Designing a nanobody against a Pseudomonas Sel1 repeat family protein

A tryptophan, with its broad ring and hydrogen-bonding NH, stands out on the helical surface of this Pseudomonas Sel1 repeat family protein. The binder is a nanobody, numbered sequentially along its chain. All structures and binding outcomes here are computed rather than measured.

Target sequence: MKFRTNSSSVTPSGSPAEAPKKRFSLRVAIWLLDNPRLGTNPSIKHVAGHLLKQPARQGVVLAQSRLGQLMCRDCGSKRDQRIGQALLRNAARAGDESAQQELNKIED

Starting binder: QVQLVETGGGLVQPGGSLRLSCTASGFTFSNYLMTWYRQAPGKQRELVAVIAHDGSDTNYTDSVRGRFTISRDNTKNMVYLQMNSLKPEDTAVYYCNVLLGDSWGQGTQVTVSS

In silico complex, binder last:
């Protein structure tokens, strides 16, 4: 979902208006994935993954970690696994312990 | 086609309550997470609340947590927002949508003013 608001008139010194929406959408994604009933549903995982893409592209470490885990665990394609591993490496480099633990398991 | 009709807005004093309703059509309602957004004058539309497809769980942005309650009735294809302890900063046009949806209704105006 996009609003027509991401022109160059914004973010570094401009409006942080995108940050509150991205923060809640990130929180929604984490809430979905951590919910014991919702987080096991493939359609819910798909929605959560979609919500994580923009924050992950913007460098939010938690989003990179969770999206990477999702893509490595729950997608069958080698392409998705490769993308997921790259996200996990970025998050682990930034100090995310969960991403590092996931990378350690994949090396087996 | 997706159609969303919001109702229930109005003028209310600070501390008051309103209940918003949204009627949805054009899709299998019970398959989707539903949301409420709001857009205050001069601001971008912001996500306020979300409810799971079966109503089993909910989440809220911090500024409304404890005051607003989202609910749904899958037999009527309706989603609701109960708004209590309203404040002037809640003044906005409120919209319902599916999570990640890009089809919007006209919204319903909520004005909180003494």
């Amino acid at each position: 979902m996009k609003f027509r608001t991401n022109s160059s008139s914004v973010t570094p010194s401009g409006s942080p208006a995108e940050a509150p929406k991205k923060r809640f959408s990130l929180r929604v994604a984490i809430w979905l994935l951590d919910n014991p009933r919702l987080g096991t549903n493939p359609s819910i995982k798909h929605v959560a993954g979609h919500l994580l893409k923009q924050p992950a592209r913007q460098g939010v470490v938690l989003a990179q970690s969770r999206l990477g885990q999702l893509m490595c665990r729950d997608c069958g394609s080698k392409r998705d696994q490769r993308i997921g591993q790259a996200l996990l490496r970025n998050a682990a480099r930034a100090g995310d312990e969960s991403a590092q633990q996931e990378l350690n398991k994949i090396e087996d | 086609q997706v159609q969303l009709v919001e109702t229930g807005g109005g003028l209310v004093q600070p501390g008051g309550s309103l209940r918003l309703s949204c009627t949805a059509s054009g899709f299998t309602f019970s398959n989707y997470l539903m949301t409420w957004y709001r857009q205050a004058p001069g601001k971008q539309r912001e996500l306020v609340a979300v409810i799971a497809h079966d109503g089993s769980d909910t989440n809220y942005t911090d500024s409304v947590r404890g005051r607003f309650t989202i609910s749904r009735d899958n037999t009527k294809n309706m989603v609701y927002l109960q708004m209590n302890s309203l404040k002037p900063e809640d003044t906005a046009v409120y919209y319902c949508n599916v999570l990640l949806g890009d089809s919007w209704g006209q919204g319903t105006q909520v004005t909180v003013s003494s």

At the start, the binder's CDR2 loop meets that tryptophan, Trp31, through Val50, Asp57 and Asn59. CDR1 reaches the target's Leu32, CDR3 lies against its Val47 and His50, and the framework contacts its Lys21, Phe24 and Arg27. Each variant is built on the running best and compared with it.

Variant 1. Assuming the binder acquires Leu33Gly/Val50Ile, the complex is predicted to be far less stable. Leu33 in CDR1 rests against the target's Leu32, and Val50 against its Val28 and Trp31. The variant has no reliable pose. Glycine removes a hydrophobic side chain and isoleucine adds bulk, so either could be responsible.

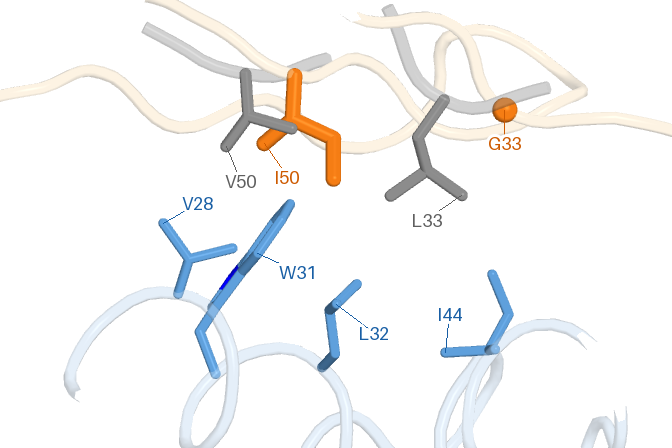
Leu33Gly/Val50Ile near the target's Val28, Trp31, Leu32 and Ile44, with old side chains gray, new ones orange and target residues blue. Dashes in these pictures mark polar contacts in a single prediction; the text goes by what most predictions agree on, which may be fewer bonds.

Variant 2. If Leu99Tyr is introduced, binding is expected to weaken. Leu99 in CDR3 lies against the target's Val47, and with tyrosine the binder finds no convincing placement. A rigid ring with a polar tip may suit this aliphatic patch poorly.

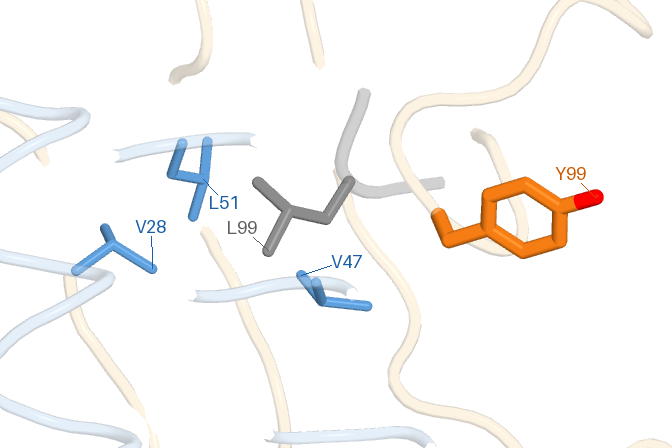
Leu99Tyr near the target's Val28, Val47 and Leu51.

Variant 3. Following Asn59Trp/Leu100His, predicted binding is reduced. The binder's Asn59 contacts the target's Phe24 and Trp31, while Leu100 contacts its Val47 and His50. The new pose is too uncertain to show which ring is unwelcome.

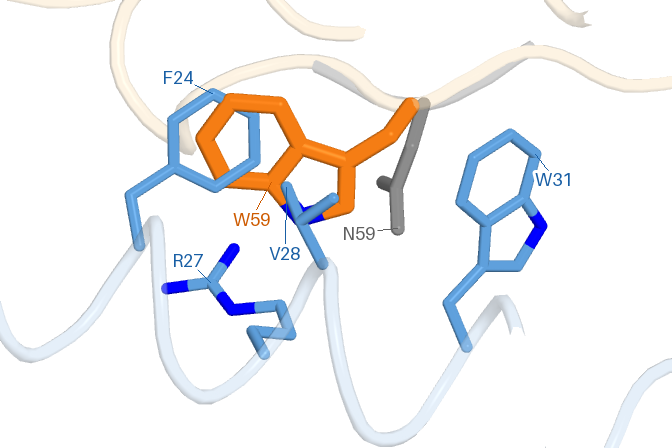
Asn59Trp laid onto the earlier pose, near the target's Phe24, Arg27 and Trp31.

Variant 4. With Asn59Lys/Leu100Glu, the modelled complex is far more stable, and this becomes the running best. Lys59 keeps the contacts with the target's Phe24 and Trp31, plausibly through its long carbon chain, despite bringing a positive charge near the target's Arg27. Glu100 trades the target's Val47 and His50 for Leu51. Neither replacement can be credited alone.

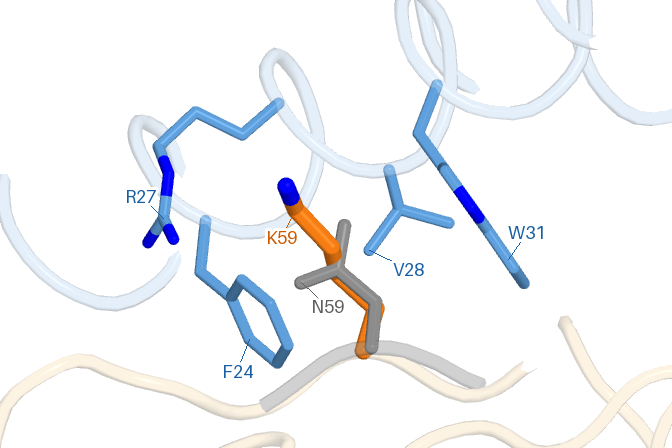
Asn59Lys near the target's Phe24, Arg27 and Trp31.

Variant 5. If Ser56Lys/Leu99Tyr is introduced, binding is predicted to weaken sharply. In the running best, Ser56 in CDR2 hydrogen-bonds to the target's Arg37, and Leu99 meets its Val47. No dependable pose remains. Tyrosine was already unfavorable alone, and lysine may add repulsion from Arg37.

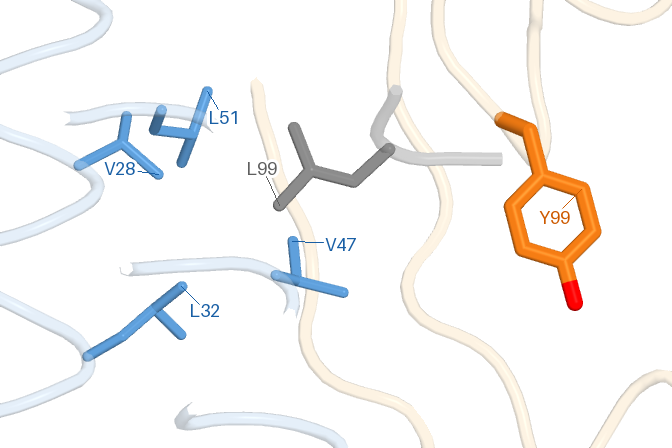
Leu99Tyr laid onto the earlier pose, near the target's Val28, Val47 and Leu51.

Variant 6. Following His53Asp/Asp57Glu, computed binding is enhanced, and both CDR2 replacements are carried forward. His53 only grazes the target's Leu38 and Ile44, whereas Asp53 forms a salt bridge with its Arg37. Glu57 preserves the hydrogen bonds to the target's Trp31 and Asn35 and still lies against Trp31. The salt bridge is a plausible, though unisolated, source of the gain. It comes despite the binder's Leu33, Val50 and Ala52 losing touch with the target's Ile44, Trp31 and Leu38, respectively.

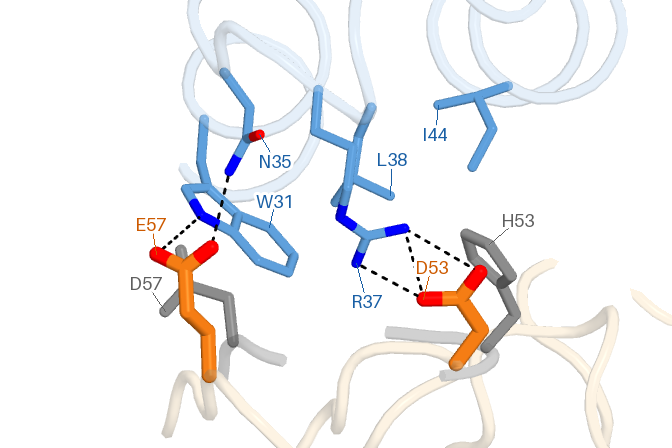
His53Asp/Asp57Glu near the target's Trp31, Asn35, Arg37 and Leu38.

Variant 7. Assuming the binder acquires Glu57Leu/Glu100Gly, the complex is expected to be much less stable. Leu57 still touches the target's Trp31 but cannot reproduce glutamate's hydrogen bonds to Trp31 and Asn35. Gly100 gives up the target's Val47 and Leu51, both of which Glu100 contacts in the running best. The pose shifts, and new hydrophobic contacts from the binder's Leu33, Val50 and Leu99 apparently fail to compensate.

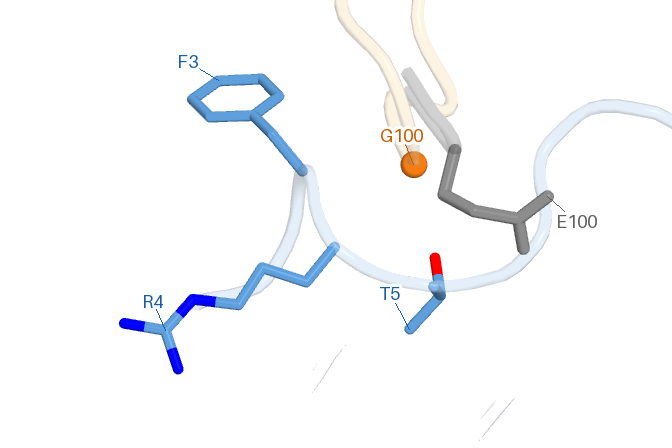
Glu100Gly, with the old binder laid onto the new pose, near the target's Phe3, Arg4 and Thr5.

Variant 8. If Leu33Phe/Ser56Asp is introduced, modelled binding weakens greatly. The binder's Leu33 now rests on the target's Trp31, and Ser56 only brushes its Arg37. Although aspartate might attract that arginine, no reliable pose emerges. Phenylalanine may crowd Trp31, or the acid may be misplaced.

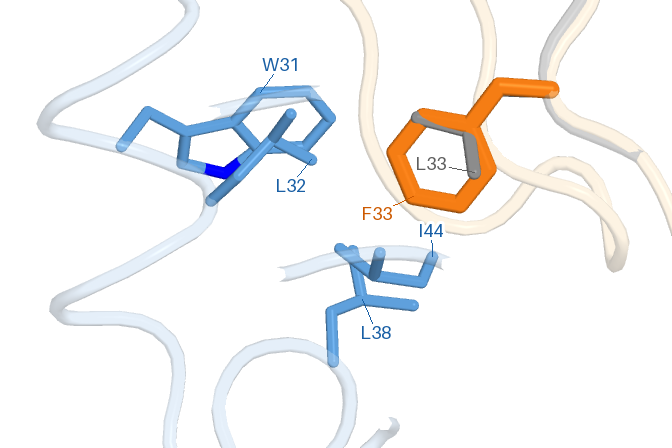
Leu33Phe laid onto the earlier pose, near the target's Trp31, Leu32 and Ile44.

Variant 9. Following Leu33His/Asp53Ser, predicted binding is greatly reduced. A polar ring replaces the leucine against the target's Trp31, and serine lacks the charge for the salt bridge with its Arg37. With both interactions altered, the binder has no well-defined placement.

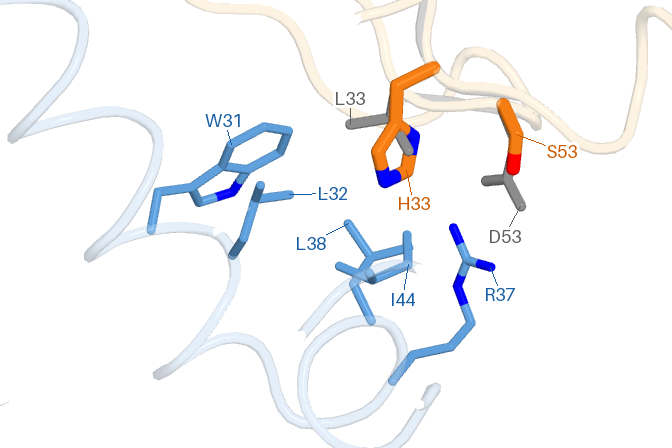
Leu33His/Asp53Ser laid onto the earlier pose, near the target's Trp31, Arg37 and Leu38.

Variant 10. With Val50His/Asp53Arg, the computed complex is far less stable. Histidine puts a larger, polar group where valine meets the target's Val28, and arginine replaces the salt-bridging acid with a charge that should repel the target's Arg37. Either could account for the lack of a credible pose.

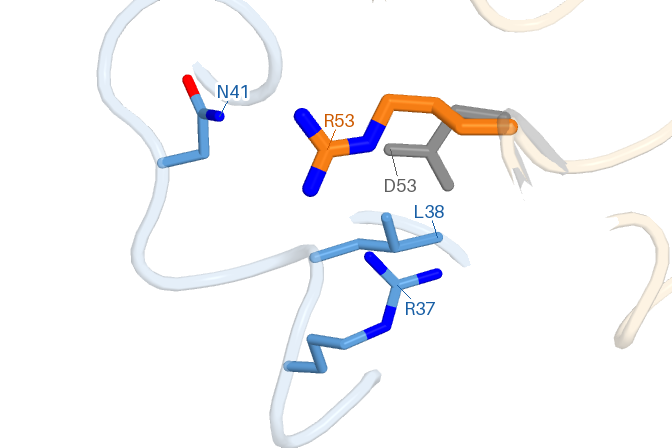
Asp53Arg laid onto the earlier pose, near the target's Arg37, Leu38 and Asn41.

Variant 11. If Ala52Asp is introduced, binding is predicted to weaken. Ala52 in CDR2 makes only glancing contact with the target's Trp31 and Arg37, while Asp52 presses against Trp31 and forms a salt bridge with Arg37. These gains do not explain the result. Perhaps burying a charge beside the ring, next to the binder's other acids, costs more than the bridge returns.

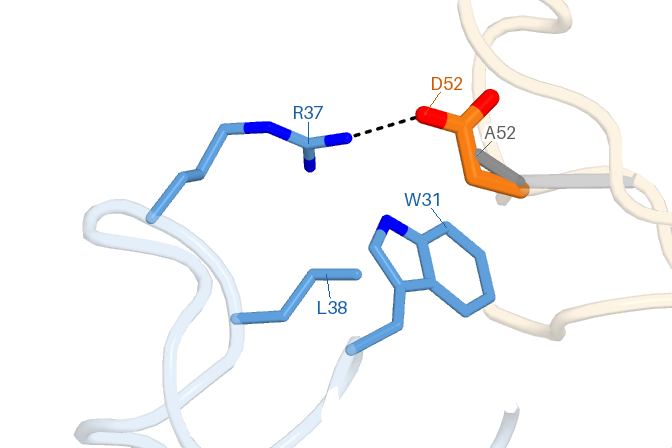
Ala52Asp, with the old binder laid onto the new pose, near the target's Trp31, Arg37 and Leu38.

Variant 12. Following Val50Thr, expected binding is sharply reduced. The binder's Val50 sits against the target's Val28, and with threonine the pose becomes unreliable. The two side chains are nearly the same shape, so exchanging a methyl for a hydroxyl in nonpolar surroundings is the likely problem.

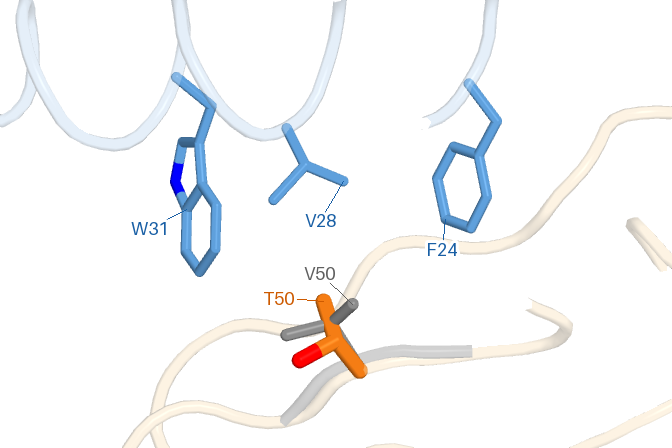
Val50Thr laid onto the earlier pose, near the target's Phe24, Val28 and Trp31.

Variant 13. Assuming the binder acquires Leu33Phe/Lys59Arg, the complex is predicted to be much less stable. Both original side chains touch the target's Trp31, and Lys59 also meets its Phe24. Arginine keeps the charge but has a broader tip, so both replacements add bulk around the tryptophan. No trustworthy pose is available to separate their effects.

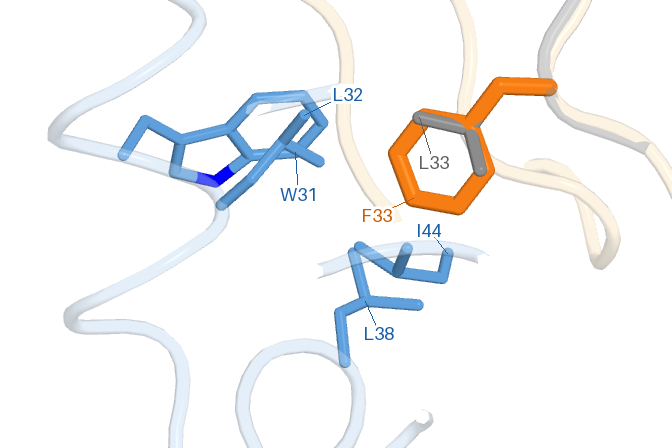
Leu33Phe laid onto the earlier pose, near the target's Trp31, Leu32 and Leu38.

Variant 14. If Asp53Tyr/Glu100Gln is introduced, computed binding weakens greatly. Tyr53 exchanges the salt bridge with the target's Arg37 for contact with its Leu38 and Ile44. Gln100 keeps the target's Val47 and Leu51 and adds His50. The binder's Leu33 moves from Trp31 to the target's Leu32 and Ile44, and its Glu57 loses the hydrogen bond to Trp31. Extra packing seems a poor substitute for these polar interactions.

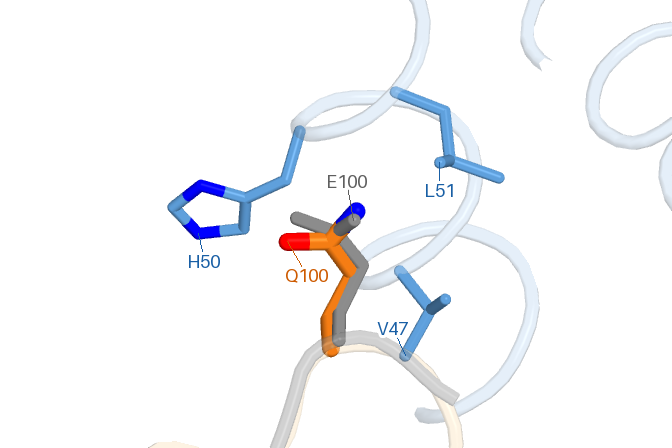
Glu100Gln near the target's Val47, His50 and Leu51.

Variant 15. Following Asp102Asn, predicted binding is enhanced, giving a new running best. Neither side chain makes steady contact with the target from this CDR3 position. Elsewhere, the binder's Leu33 regains the target's Ile44. The effect is presumably indirect, perhaps a change in how the loop settles without the charge.

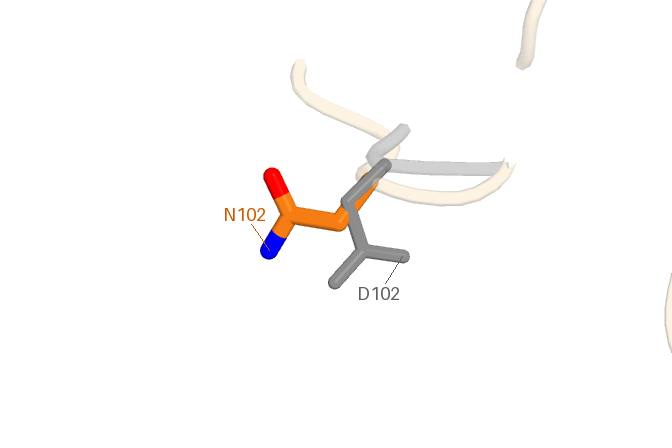
Asp102Asn, with no target residue close enough to be drawn.

Variant 16. With Leu99Ile/Glu100Leu, the modelled complex is far less stable. In the running best, both CDR3 residues contact the target's Val47 and Leu51. Ile99 retains only Val47, Leu100 meets Val47 and His50, and the binder's Leu33 loses the target's Ile44. The loop becomes more hydrophobic yet lets go of Leu51, suggesting that fit matters more than hydrophobicity here.

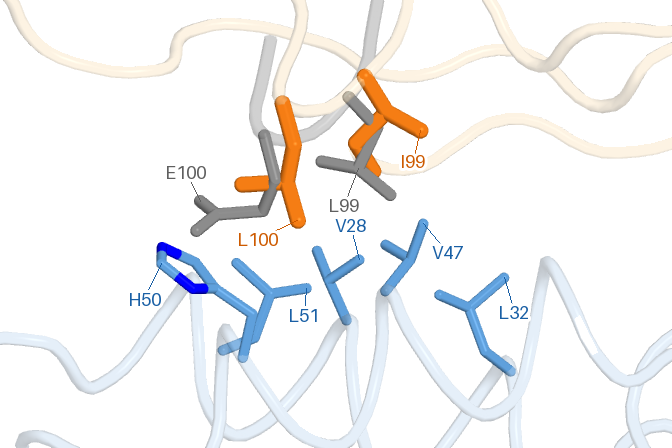
Leu99Ile/Glu100Leu near the target's Val47, His50 and Leu51.

Variant 17. If Val50Arg is introduced, binding is expected to weaken sharply. A long, charged side chain replaces the compact one against the target's Val28, and no convincing pose is found. As with threonine, this suggests a spot that tolerates polarity poorly.

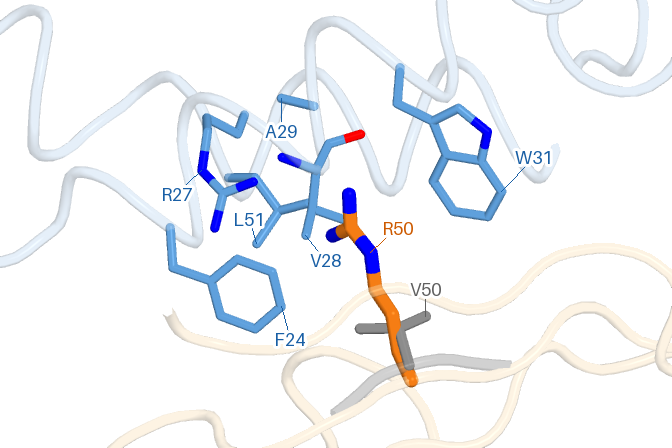
Val50Arg laid onto the earlier pose, near the target's Phe24, Arg27, Val28 and Trp31.

Variant 18. Following Ser56Asn, predicted binding is essentially unaltered, and the running best keeps its serine. Ser56 just skims the target's Arg37, and Asn56 has no lasting target contact. The position appears peripheral in this pose.

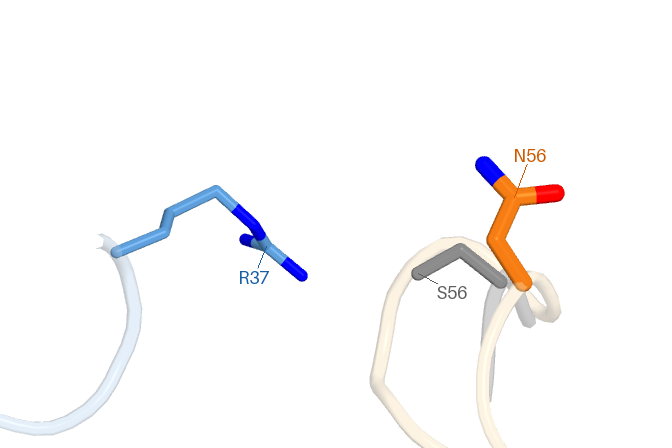
Ser56Asn near the target's Arg37.

Variant 19. Assuming the binder acquires Leu33Tyr, the complex is predicted to be far less stable. Leu33 contacts the target's Trp31 and Ile44, whereas tyrosine leaves the binder without a reliable pose. This lone replacement suggests that a large ring fits badly here, consistent with the phenylalanine and histidine variants.

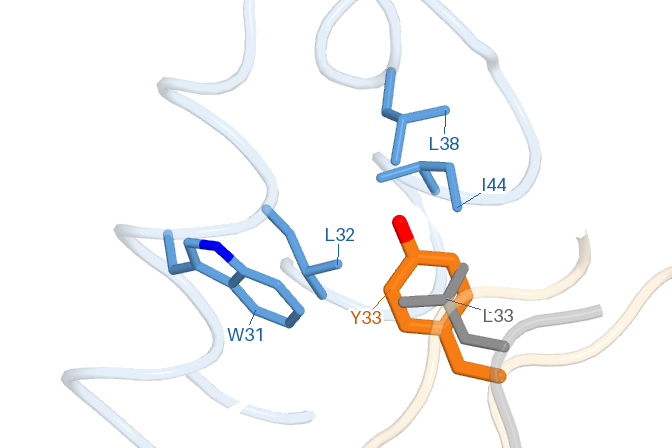
Leu33Tyr near the target's Trp31, Leu32, Leu38 and Ile44.

The best design overall is variant 15, carrying His53Asp/Asp57Glu/Asn59Lys/Leu100Glu/Asp102Asn. It is predicted to bind far better than the start, with a confidently modelled interface.

Final binder: QVQLVETGGGLVQPGGSLRLSCTASGFTFSNYLMTWYRQAPGKQRELVAVIADDGSETKYTDSVRGRFTISRDNTKNMVYLQMNSLKPEDTAVYYCNVLEGNSWGQGTQVTVSS

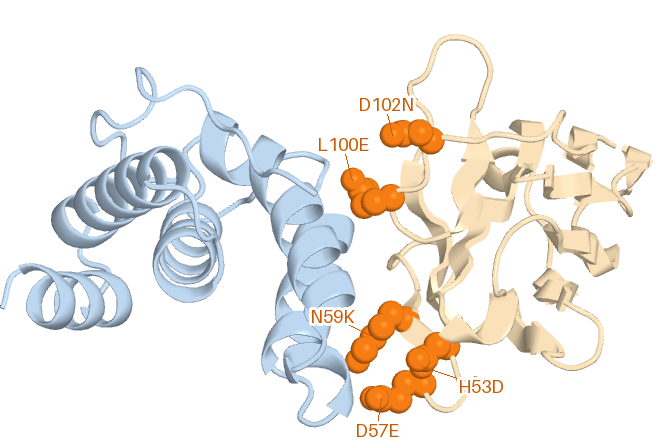
The whole final complex, with the target pale blue, the binder pale orange and side chains that differ from the start as orange spheres.

The predictions favor a binder with closely fitting aliphatic side chains on the target's hydrophobic surface: Leu33 against Trp31 and Ile44, Val50 against Val28, and Leu99 against Val47 and Leu51. Long, flexible side chains complete the packing, with the binder's Lys59 on the target's Phe24 and Trp31, and its Glu100 on Val47 and Leu51, although these two were only introduced together.

Around this core, the predictions favor well-placed acids. The binder's Asp53 and Asp54 pair with the target's Arg37, and its Glu57 hydrogen-bonds to Trp31 and Asn35. The framework contributes too: Leu47 and Thr61 meet the target's Phe24, while Asp62 and the backbone of Tyr60 engage its Arg27. Away from the contact surface, asparagine is preferred to aspartate at binder position 102.

The predictions disfavor rings at binder positions 33 and 99, polar side chains at 50 and an extra acid at 52. Every variant that gives up Asp53, Glu57 or Glu100 is also predicted to bind much more weakly, though each carries a second replacement.